# Recognizing a helical surface on a DUF4406 protein

The site on this DUF4406 domain-containing protein posed a problem of mixed chemistry. Its helices displayed a tryptophan and several aliphatic side chains alongside lysine, arginine, histidine and glutamate. A partner had to cover the nonpolar groups without stripping the charged ones of water and giving them nothing in return.

Target sequence: MIKTIYVAGPMSGHKNLNWPRFDSISDHLKLEGWNVINPAELDREAGVDSERRLDIYDYTACALRDVEALLKCDAIYLMEGWQHSKGACWERALAKHHNIRRFYEIPRPGDI

Starting minibinder, 92 residues: NRAEKKLRRLKKKVKDNPEAKEVYDKIIKVYDKAEKSGKSDPDLFREARIIFDELHDLRKKYEKNKDDEKLDVVEEVMAFFLSVLILFRKKQ

Here is the predicted structure of the unmutated complex.
């Protein structure tokens, strides 16, 4: 059975919303045999314009889309710097609550 | 009832954390308002954004202070809030 993993990490405050990092990690995880949910790809498919501020309704819709996708995954992959990302912190909390397995790019003591 | 059981457990967890309890109470009010008014109250989205920010600030504070017990509680409140928002989206 193919297992699905969700990539979580910092986007805001990075050039190009950090999409190249998400894409690189996604490619690596695919080579390891994962089916990958990549939020950068979901944003591109939704037509997100990285040069224009999202209004509150668009922002909320994107966040809930991502949460619903995570709930269908077997695991979450937490990129380096996830602790400083609002979205990644929320997604990690949700994964913990639902017993979705957590992998860390850079594990630290206390990361479970 | 499973949903009632989960709410009772969370209510107990926030009991001794006034900061988390305050945000938990706001979530309950948002849930009640949304259930009574139906789907599209513009003020609910603004209140949801405020709750997002408050929970993030609490998590950041507890993480910085290495208060693992309070950190665990606030993360449970965060997960609860997201579950509430998902239910509202599905009713659309």
């Amino acid at each position: 059975m193919i297992k699905t993993i969700y990539v979580a990490g910092p986007m805001s405050g990075h050039k190009n919303l950090n999409w190249p990092r998400f894409d690189s990690i996604s490619d690596h995880l695919k080579l390891e045999g994962w089916n990958v949910i990549n939020p950068a790809e979901l944003d591109r498919e939704a037509g997100v314009d990285s040069e224009r501020r999202l209004d509150i309704y668009d922002y909320t819709a994107c966040a809930l889309r991502d949460v619903e996708a995570l709930l269908k995954c077997d695991a979450i992959y937490l990129m380096e710097g996830w602790q400083h990302s609002k979205g990644a912190c929320w997604e990690r909390a949700l994964a913990k609550h639902h017993n979705i397995r957590r992998f860390y790019e850079i594990p630290r003591p206390g990361d479970i | 009832n499973r949903a009632e059981k989960k709410l009772r457990r969370l209510k107990k967890k926030v009991k001794d954390n006034p900061e988390a309890k305050e945000v938990y109470d706001k979530i309950i009010k948002v849930y009640d308002k949304a259930e009574k008014s139906g789907k599209s109250d513009p003020d609910l989205f603004r209140e949801a954004r405020i709750i997002f920010d408050e929970l993030h600030d609490l998590r950041k504070k507890y993480e910085k202070n290495k208060d693992d017990e309070k950190l665990d509680v606030v993360e449970e409140v965060m997960a609860f809030f997201l579950s509430v928002l998902i239910l509202f989206r599905k009713k659309q």

Every structure and binding outcome here was computed, and none was measured.

The binder met the target mainly through its third and fourth helices. Its F52, L55, M78, F81 and L82 gathered around target W90, while its D53, D72, E75 and R89 formed salt bridges. At each step, a script made changes to the template, meaning the best design up to that point.

## D72N + R89K

For the D72N + R89K variant, the predicted strength of binding persisted. On helix 4, binder N72 replaced a salt bridge to target K96 with a hydrogen bond. In the terminal loop, binder K89 still paired with target E68 and lay against L64, but lacked arginine's hydrogen bond to the L64 backbone. The template stayed as it was.

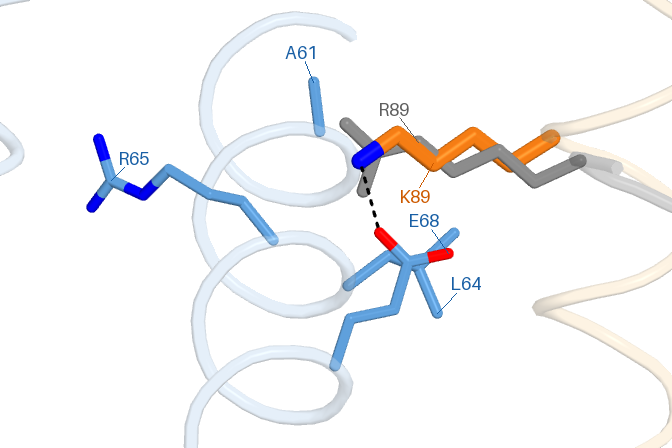
R89K, with the old side chain in gray, the new one in orange, and target A61, L64, R65 and E68 in blue. Here and below, any dashes link polar atoms that lie close in one sampled model; only those that persist from model to model count as bonds in the text.

## D72N + S83K

D72N + S83K made a tighter binder than the template, by prediction. Binder N72 again hydrogen-bonded to target K96. Further along helix 4, where serine had lacked a lasting partner, K83 lay against target H98 and hydrogen-bonded to it, while binder E76 and A79 lost touch with target H97. Lysine's reach may have helped, but neither change was tried alone. Both entered the template.

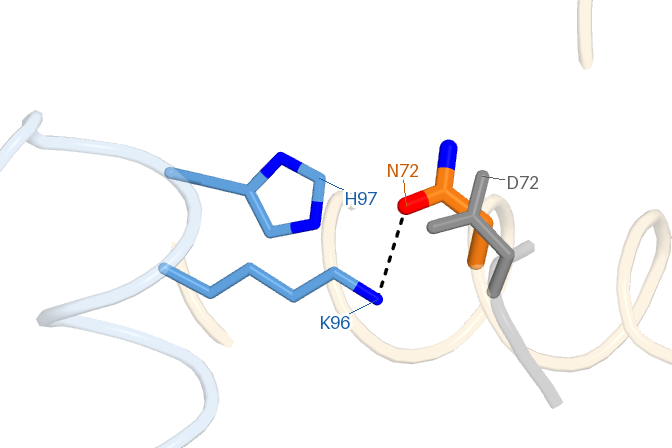
D72N beside target K96 and H97.

## E75Q + I86V

In this model, E75Q + I86V appeared to leave the binder far worse at binding, with no reliable placement on the target. On helix 4, binder E75 had paired with target R92 and K96, and binder I86 had rested on target V67 and E68. Lost charge, lost bulk or both could have been responsible. The pair was dropped.

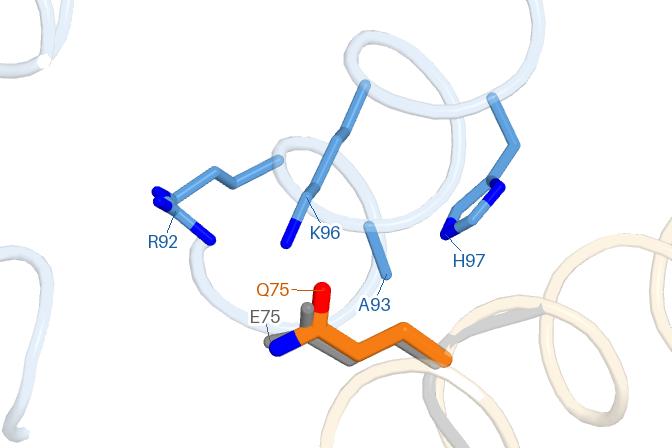
E75Q, superimposed on the template's pose, with target R92, A93, K96 and H97.

## G38E

For the G38E variant, computed binding strength shrank sharply, and glycine stayed. Neither residue at this binder loop position made lasting contact with the target. Elsewhere, binder R49 gained contact with target Y59, and binder A79 with target H97, so the contacts did not explain the loss. The loop may have needed glycine's backbone freedom.

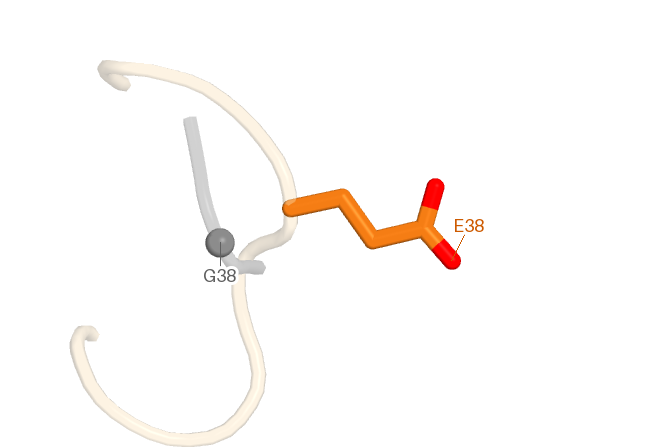
G38E, with the old binder superimposed on the new pose and no target residue near enough to draw.

## P42F

P42F was predicted to give a much looser binder than the template and was discarded. Near the start of binder helix 3, proline and phenylalanine both lay against target Y57, leaving the cause unclear. Proline's rigid ring may have helped to shape the helix's first turn.

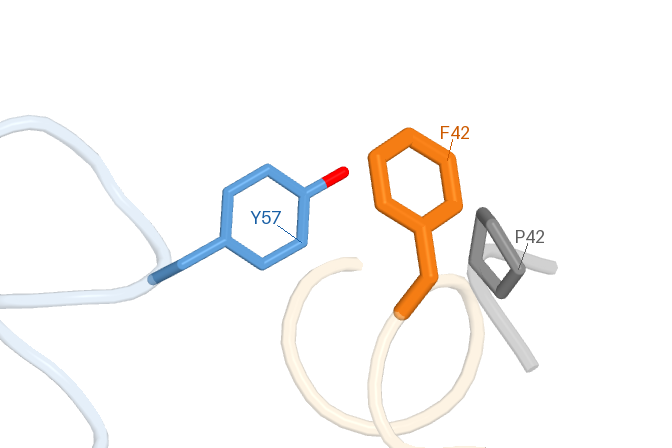
P42F beside target Y57.

## R59M + E75Q

In the model, R59M + E75Q left the binder far less able to bind, and no dependable complex emerged. Binder R59, on helix 3, had touched target C89 while sitting near the like charge of target R92. Methionine removed that charge, but glutamine also removed the binder carboxylate that paired with target R92 and K96. Another large loss involving E75Q cast suspicion on it without isolating it. Neither change was kept.

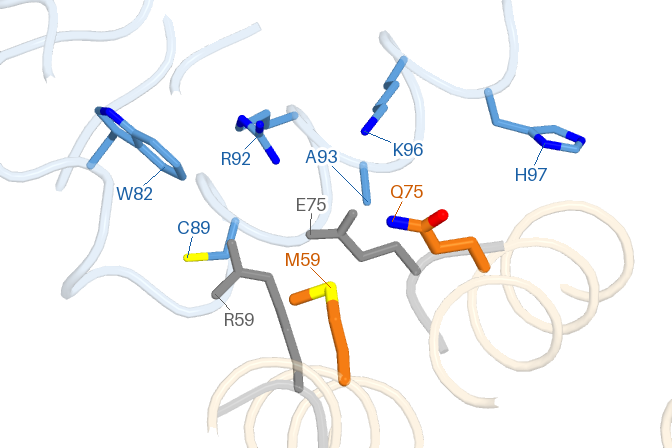
R59M + E75Q among target W82, C89, R92, A93, K96 and H97.

## H56Y

For the H56Y variant, the predicted strength of binding grew greatly. On binder helix 3, tyrosine lay against target K86 and C89, just as histidine had. No new partner accounted for the gain, though the larger ring may have covered the cysteine and the lysine's hydrocarbon stem more fully. Y56 joined the template.

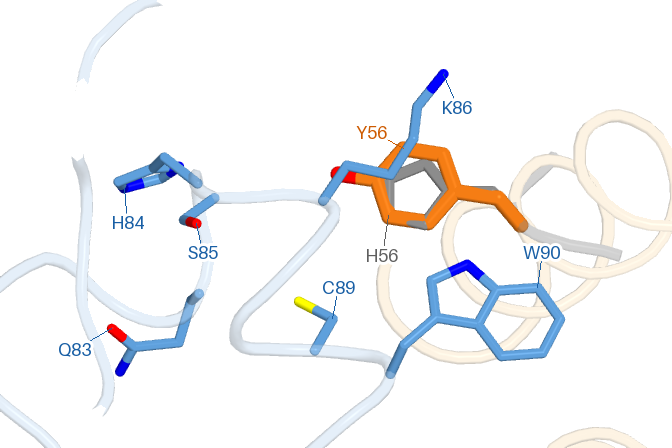
H56Y with target Q83, H84, S85, K86, C89 and W90.

## R49H + A79V

R49H + A79V made a looser binder in the prediction, and the template was retained. Binder H49, on helix 3, settled against target I56, which arginine had only grazed. Binder V79, on helix 4, added target A93 and H97 to alanine's contact with L94, and binder E63 gained a salt bridge to target R108. However, binder M78 and I86 lost target A93 and V67, respectively. Added bulk may have disturbed neighboring packing, though the changes were not separated.

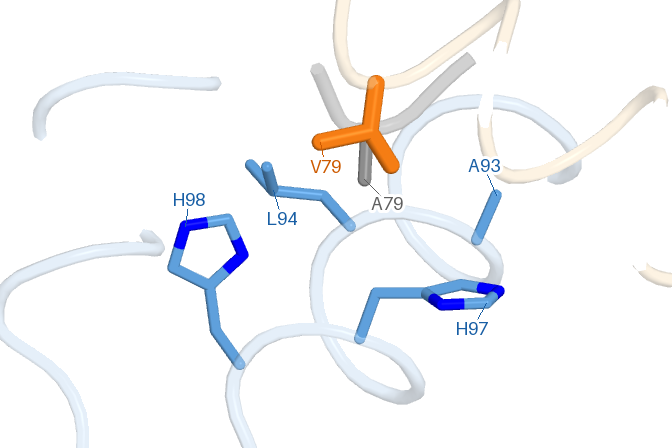
A79V with target A93, L94, H97 and H98.

## F45V

As modelled, F45V appeared to leave the binder much worse at binding, so phenylalanine remained. On binder helix 3, valine rested on target Y57, which phenylalanine had merely brushed. That contact offered no explanation, but the lost ring might have supported the binder's own fold.

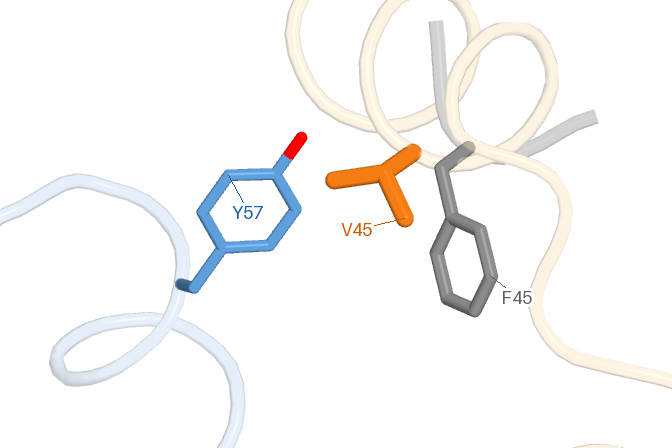
F45V beside target Y57.

## R49M

For the R49M variant, computed binding strength grew. Where arginine had skimmed target I56, binder M49 lay against target Y59, plausibly because a flexible, uncharged chain suited the aromatic ring. Binder Y56 gained hydrogen bonds to the backbone of target Q83 and H84, and binder F52 reached target K86. In exchange, binder L55 and F81 left target W90, and binder M78 left target A93. M49 was carried forward.

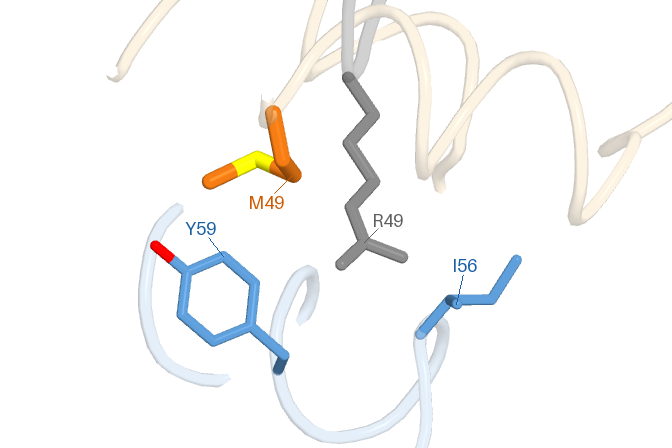
R49M with target I56 and Y59.

## E54Q + L85V

E54Q + L85V was predicted to make a far looser binder and was set aside. Binder position 54, on helix 3, had no lasting target partner before or after. On helix 4, binder V85 kept target L64 and W90 but lost T60. The links from binder E63 to target R108 and from binder N72 to target K96 also disappeared. This step alone could not apportion the loss.

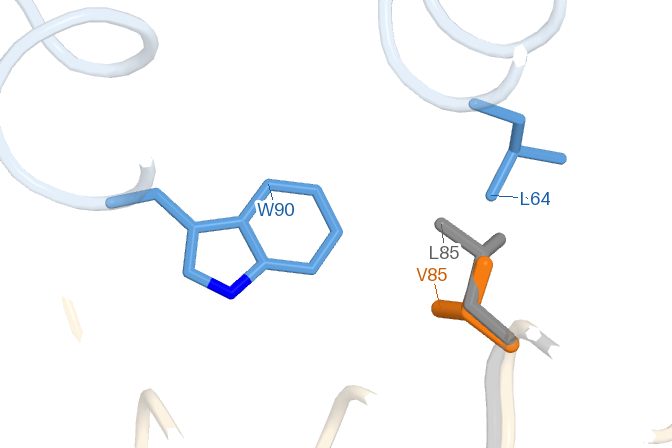
L85V with target L64 and W90, the old binder superimposed on the new pose.

## E4D + K21F

In this model, E4D + K21F appeared to leave the binder no better or worse at binding. These positions, on binder helices 1 and 2, engaged no target residue steadily in either form, which probably explained their tolerance. The template was unchanged.

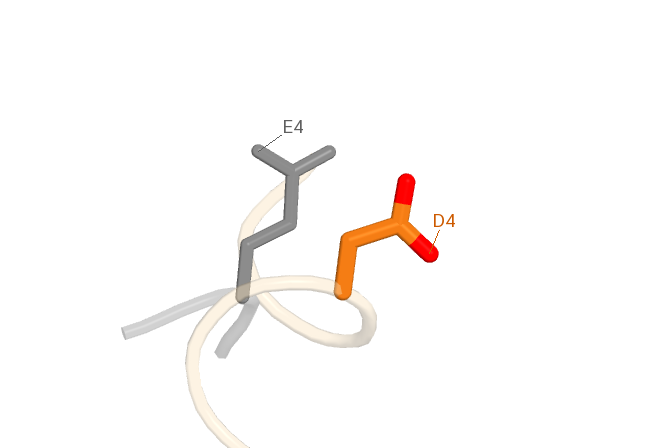
E4D, with no target residue near enough to draw.

## L85V

For L85V alone, predicted binding strength held about level, and leucine stayed. Binder V85 again gave up target T60 while keeping L64 and W90, so the T60 contact seemed dispensable. The earlier loss therefore pointed to E54Q, by itself or combined with L85V, despite its lack of a target partner.

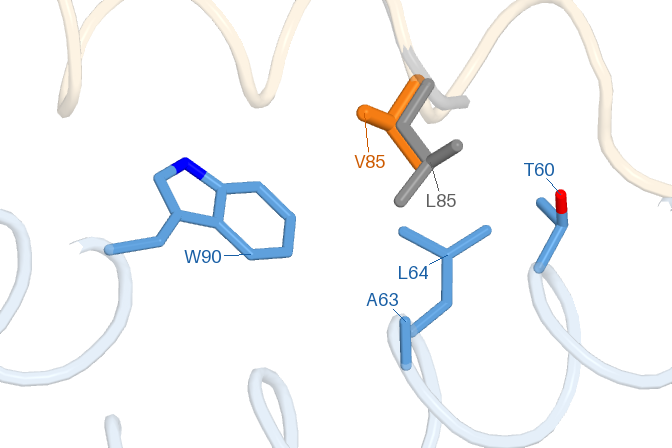
L85V with target T60, A63, L64 and W90.

## E63K

E63K made a far looser binder by prediction, one that could not be placed with confidence. Binder E63, on helix 3, had formed a salt bridge with target R108. Reversing the charge probably turned attraction into repulsion, and glutamate was kept.

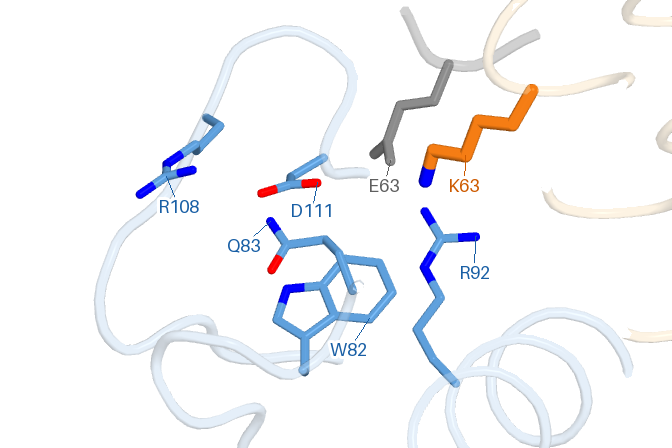
E63K with target W82, Q83, R92, R108 and D111.

## R59F + E76N

In the model, R59F + E76N left the binder much poorer at binding, and neither change was adopted. Binder R59 had lain against target W82 and C89, whereas phenylalanine only grazed target R92. On helix 4, binder N76 kept a hydrogen bond to target H97 but lost glutamate's packing there. Binder N72 and A79 also lost target K96 and L94, respectively. Any relief of repulsion seemed outweighed by poorer fit.

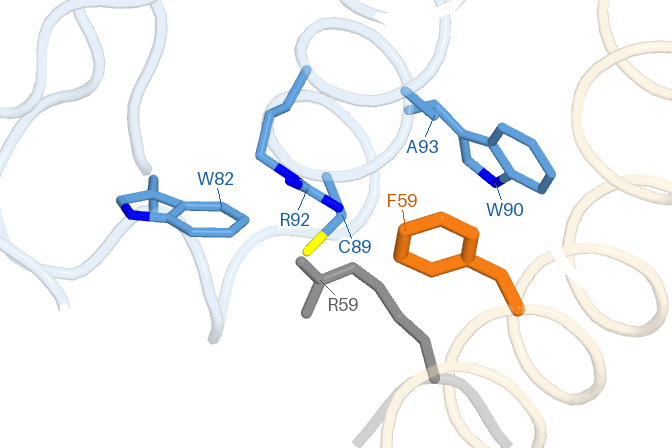
R59F with target W82, C89, W90, R92 and A93.

## I28V + D53N

For the I28V + D53N variant, expected binding strength shrank steeply, and the template stood. Binder position 28, on helix 2, had no steady target contact. On helix 3, binder N53 reduced a salt bridge with target K86 to a hydrogen bond. Binder Y56 lost its bond to the target H84 backbone and its contact with S85, and binder E76 lost its bond to target H97. Lost charge was a plausible cause, but so was altered packing within the binder.

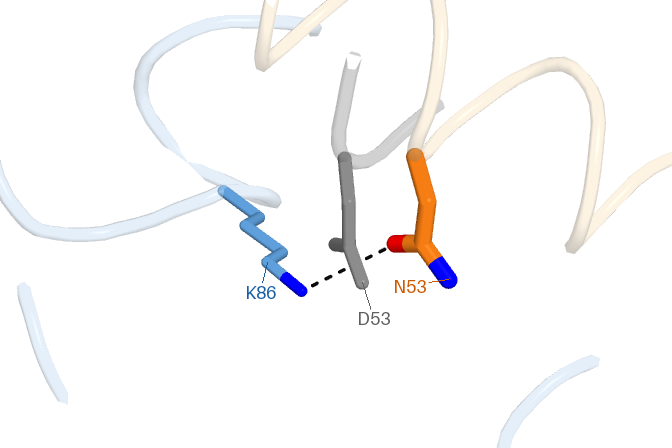
D53N beside target K86.

## P42K + F52K

P42K + F52K was computed to make a much looser binder and was rejected. On helix 3, binder K42 brushed target Y57 instead of I56, while binder K52 kept target W90 but lost K86. The binder shifted, gaining contacts through its F45, L55 and M78 while its Y56 lost the backbone hydrogen bonds and target S85. A positive charge near target K86 may have prompted the shift, though losing proline could also have contributed.

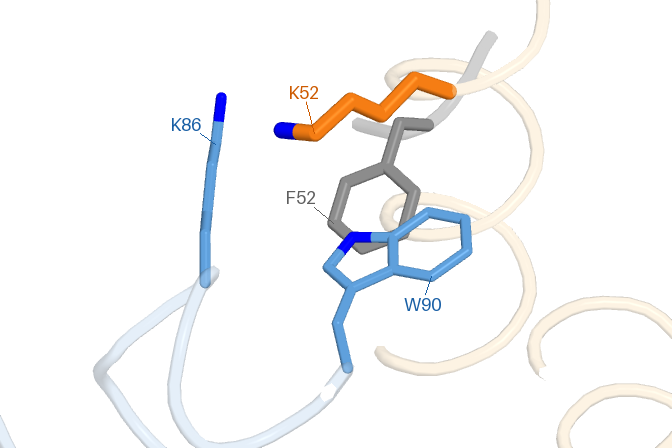
F52K with target K86 and W90.

## The resulting design

The best design carried R49M + H56Y + D72N + S83K. It was predicted to bind far better than the start, with a confidently modelled interface, although binder K83 no longer held a steady contact with target H98.

Final sequence: NRAEKKLRRLKKKVKDNPEAKEVYDKIIKVYDKAEKSGKSDPDLFREAMIIFDELYDLRKKYEKNKDDEKLNVVEEVMAFFLKVLILFRKKQ

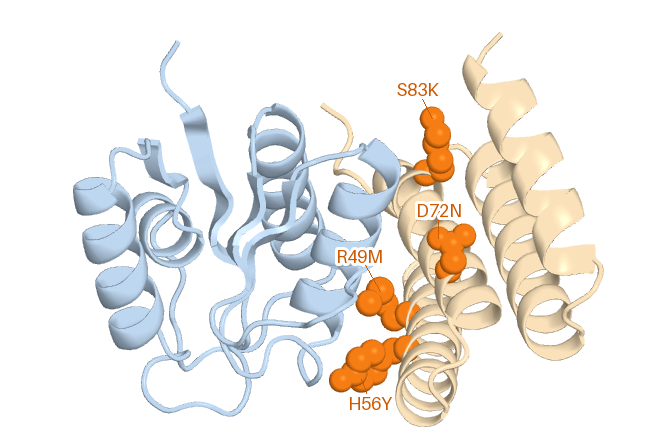
The final complex, with the target in pale blue, the binder in pale orange, and side chains that differ from the start as orange spheres.

## What the target asked of a binder

The predictions favored a nonpolar center, with binder F52, M78, L82 and L85 around target W90, and valine tolerated at 85. They preferred methionine at binder position 49, against target Y59, and especially tyrosine at 56, where a ring could cover target K86 and C89 while the residue hydrogen-bonded to nearby backbone.

Around that center, they favored acidic binder residues facing the target's basic ones: D53 with K86, E63 with R108, and E75 with R92 and K96. Of these, only E63 was changed alone. Neutral asparagine sufficed at binder position 72.

The predictions argued against reversing the charge of binder E63 and, less conclusively, against neutralizing D53, E54 or E75 or replacing F52 or R59. They also favored keeping binder G38, P42 and F45, where changes were costly even though target contact was modest or absent.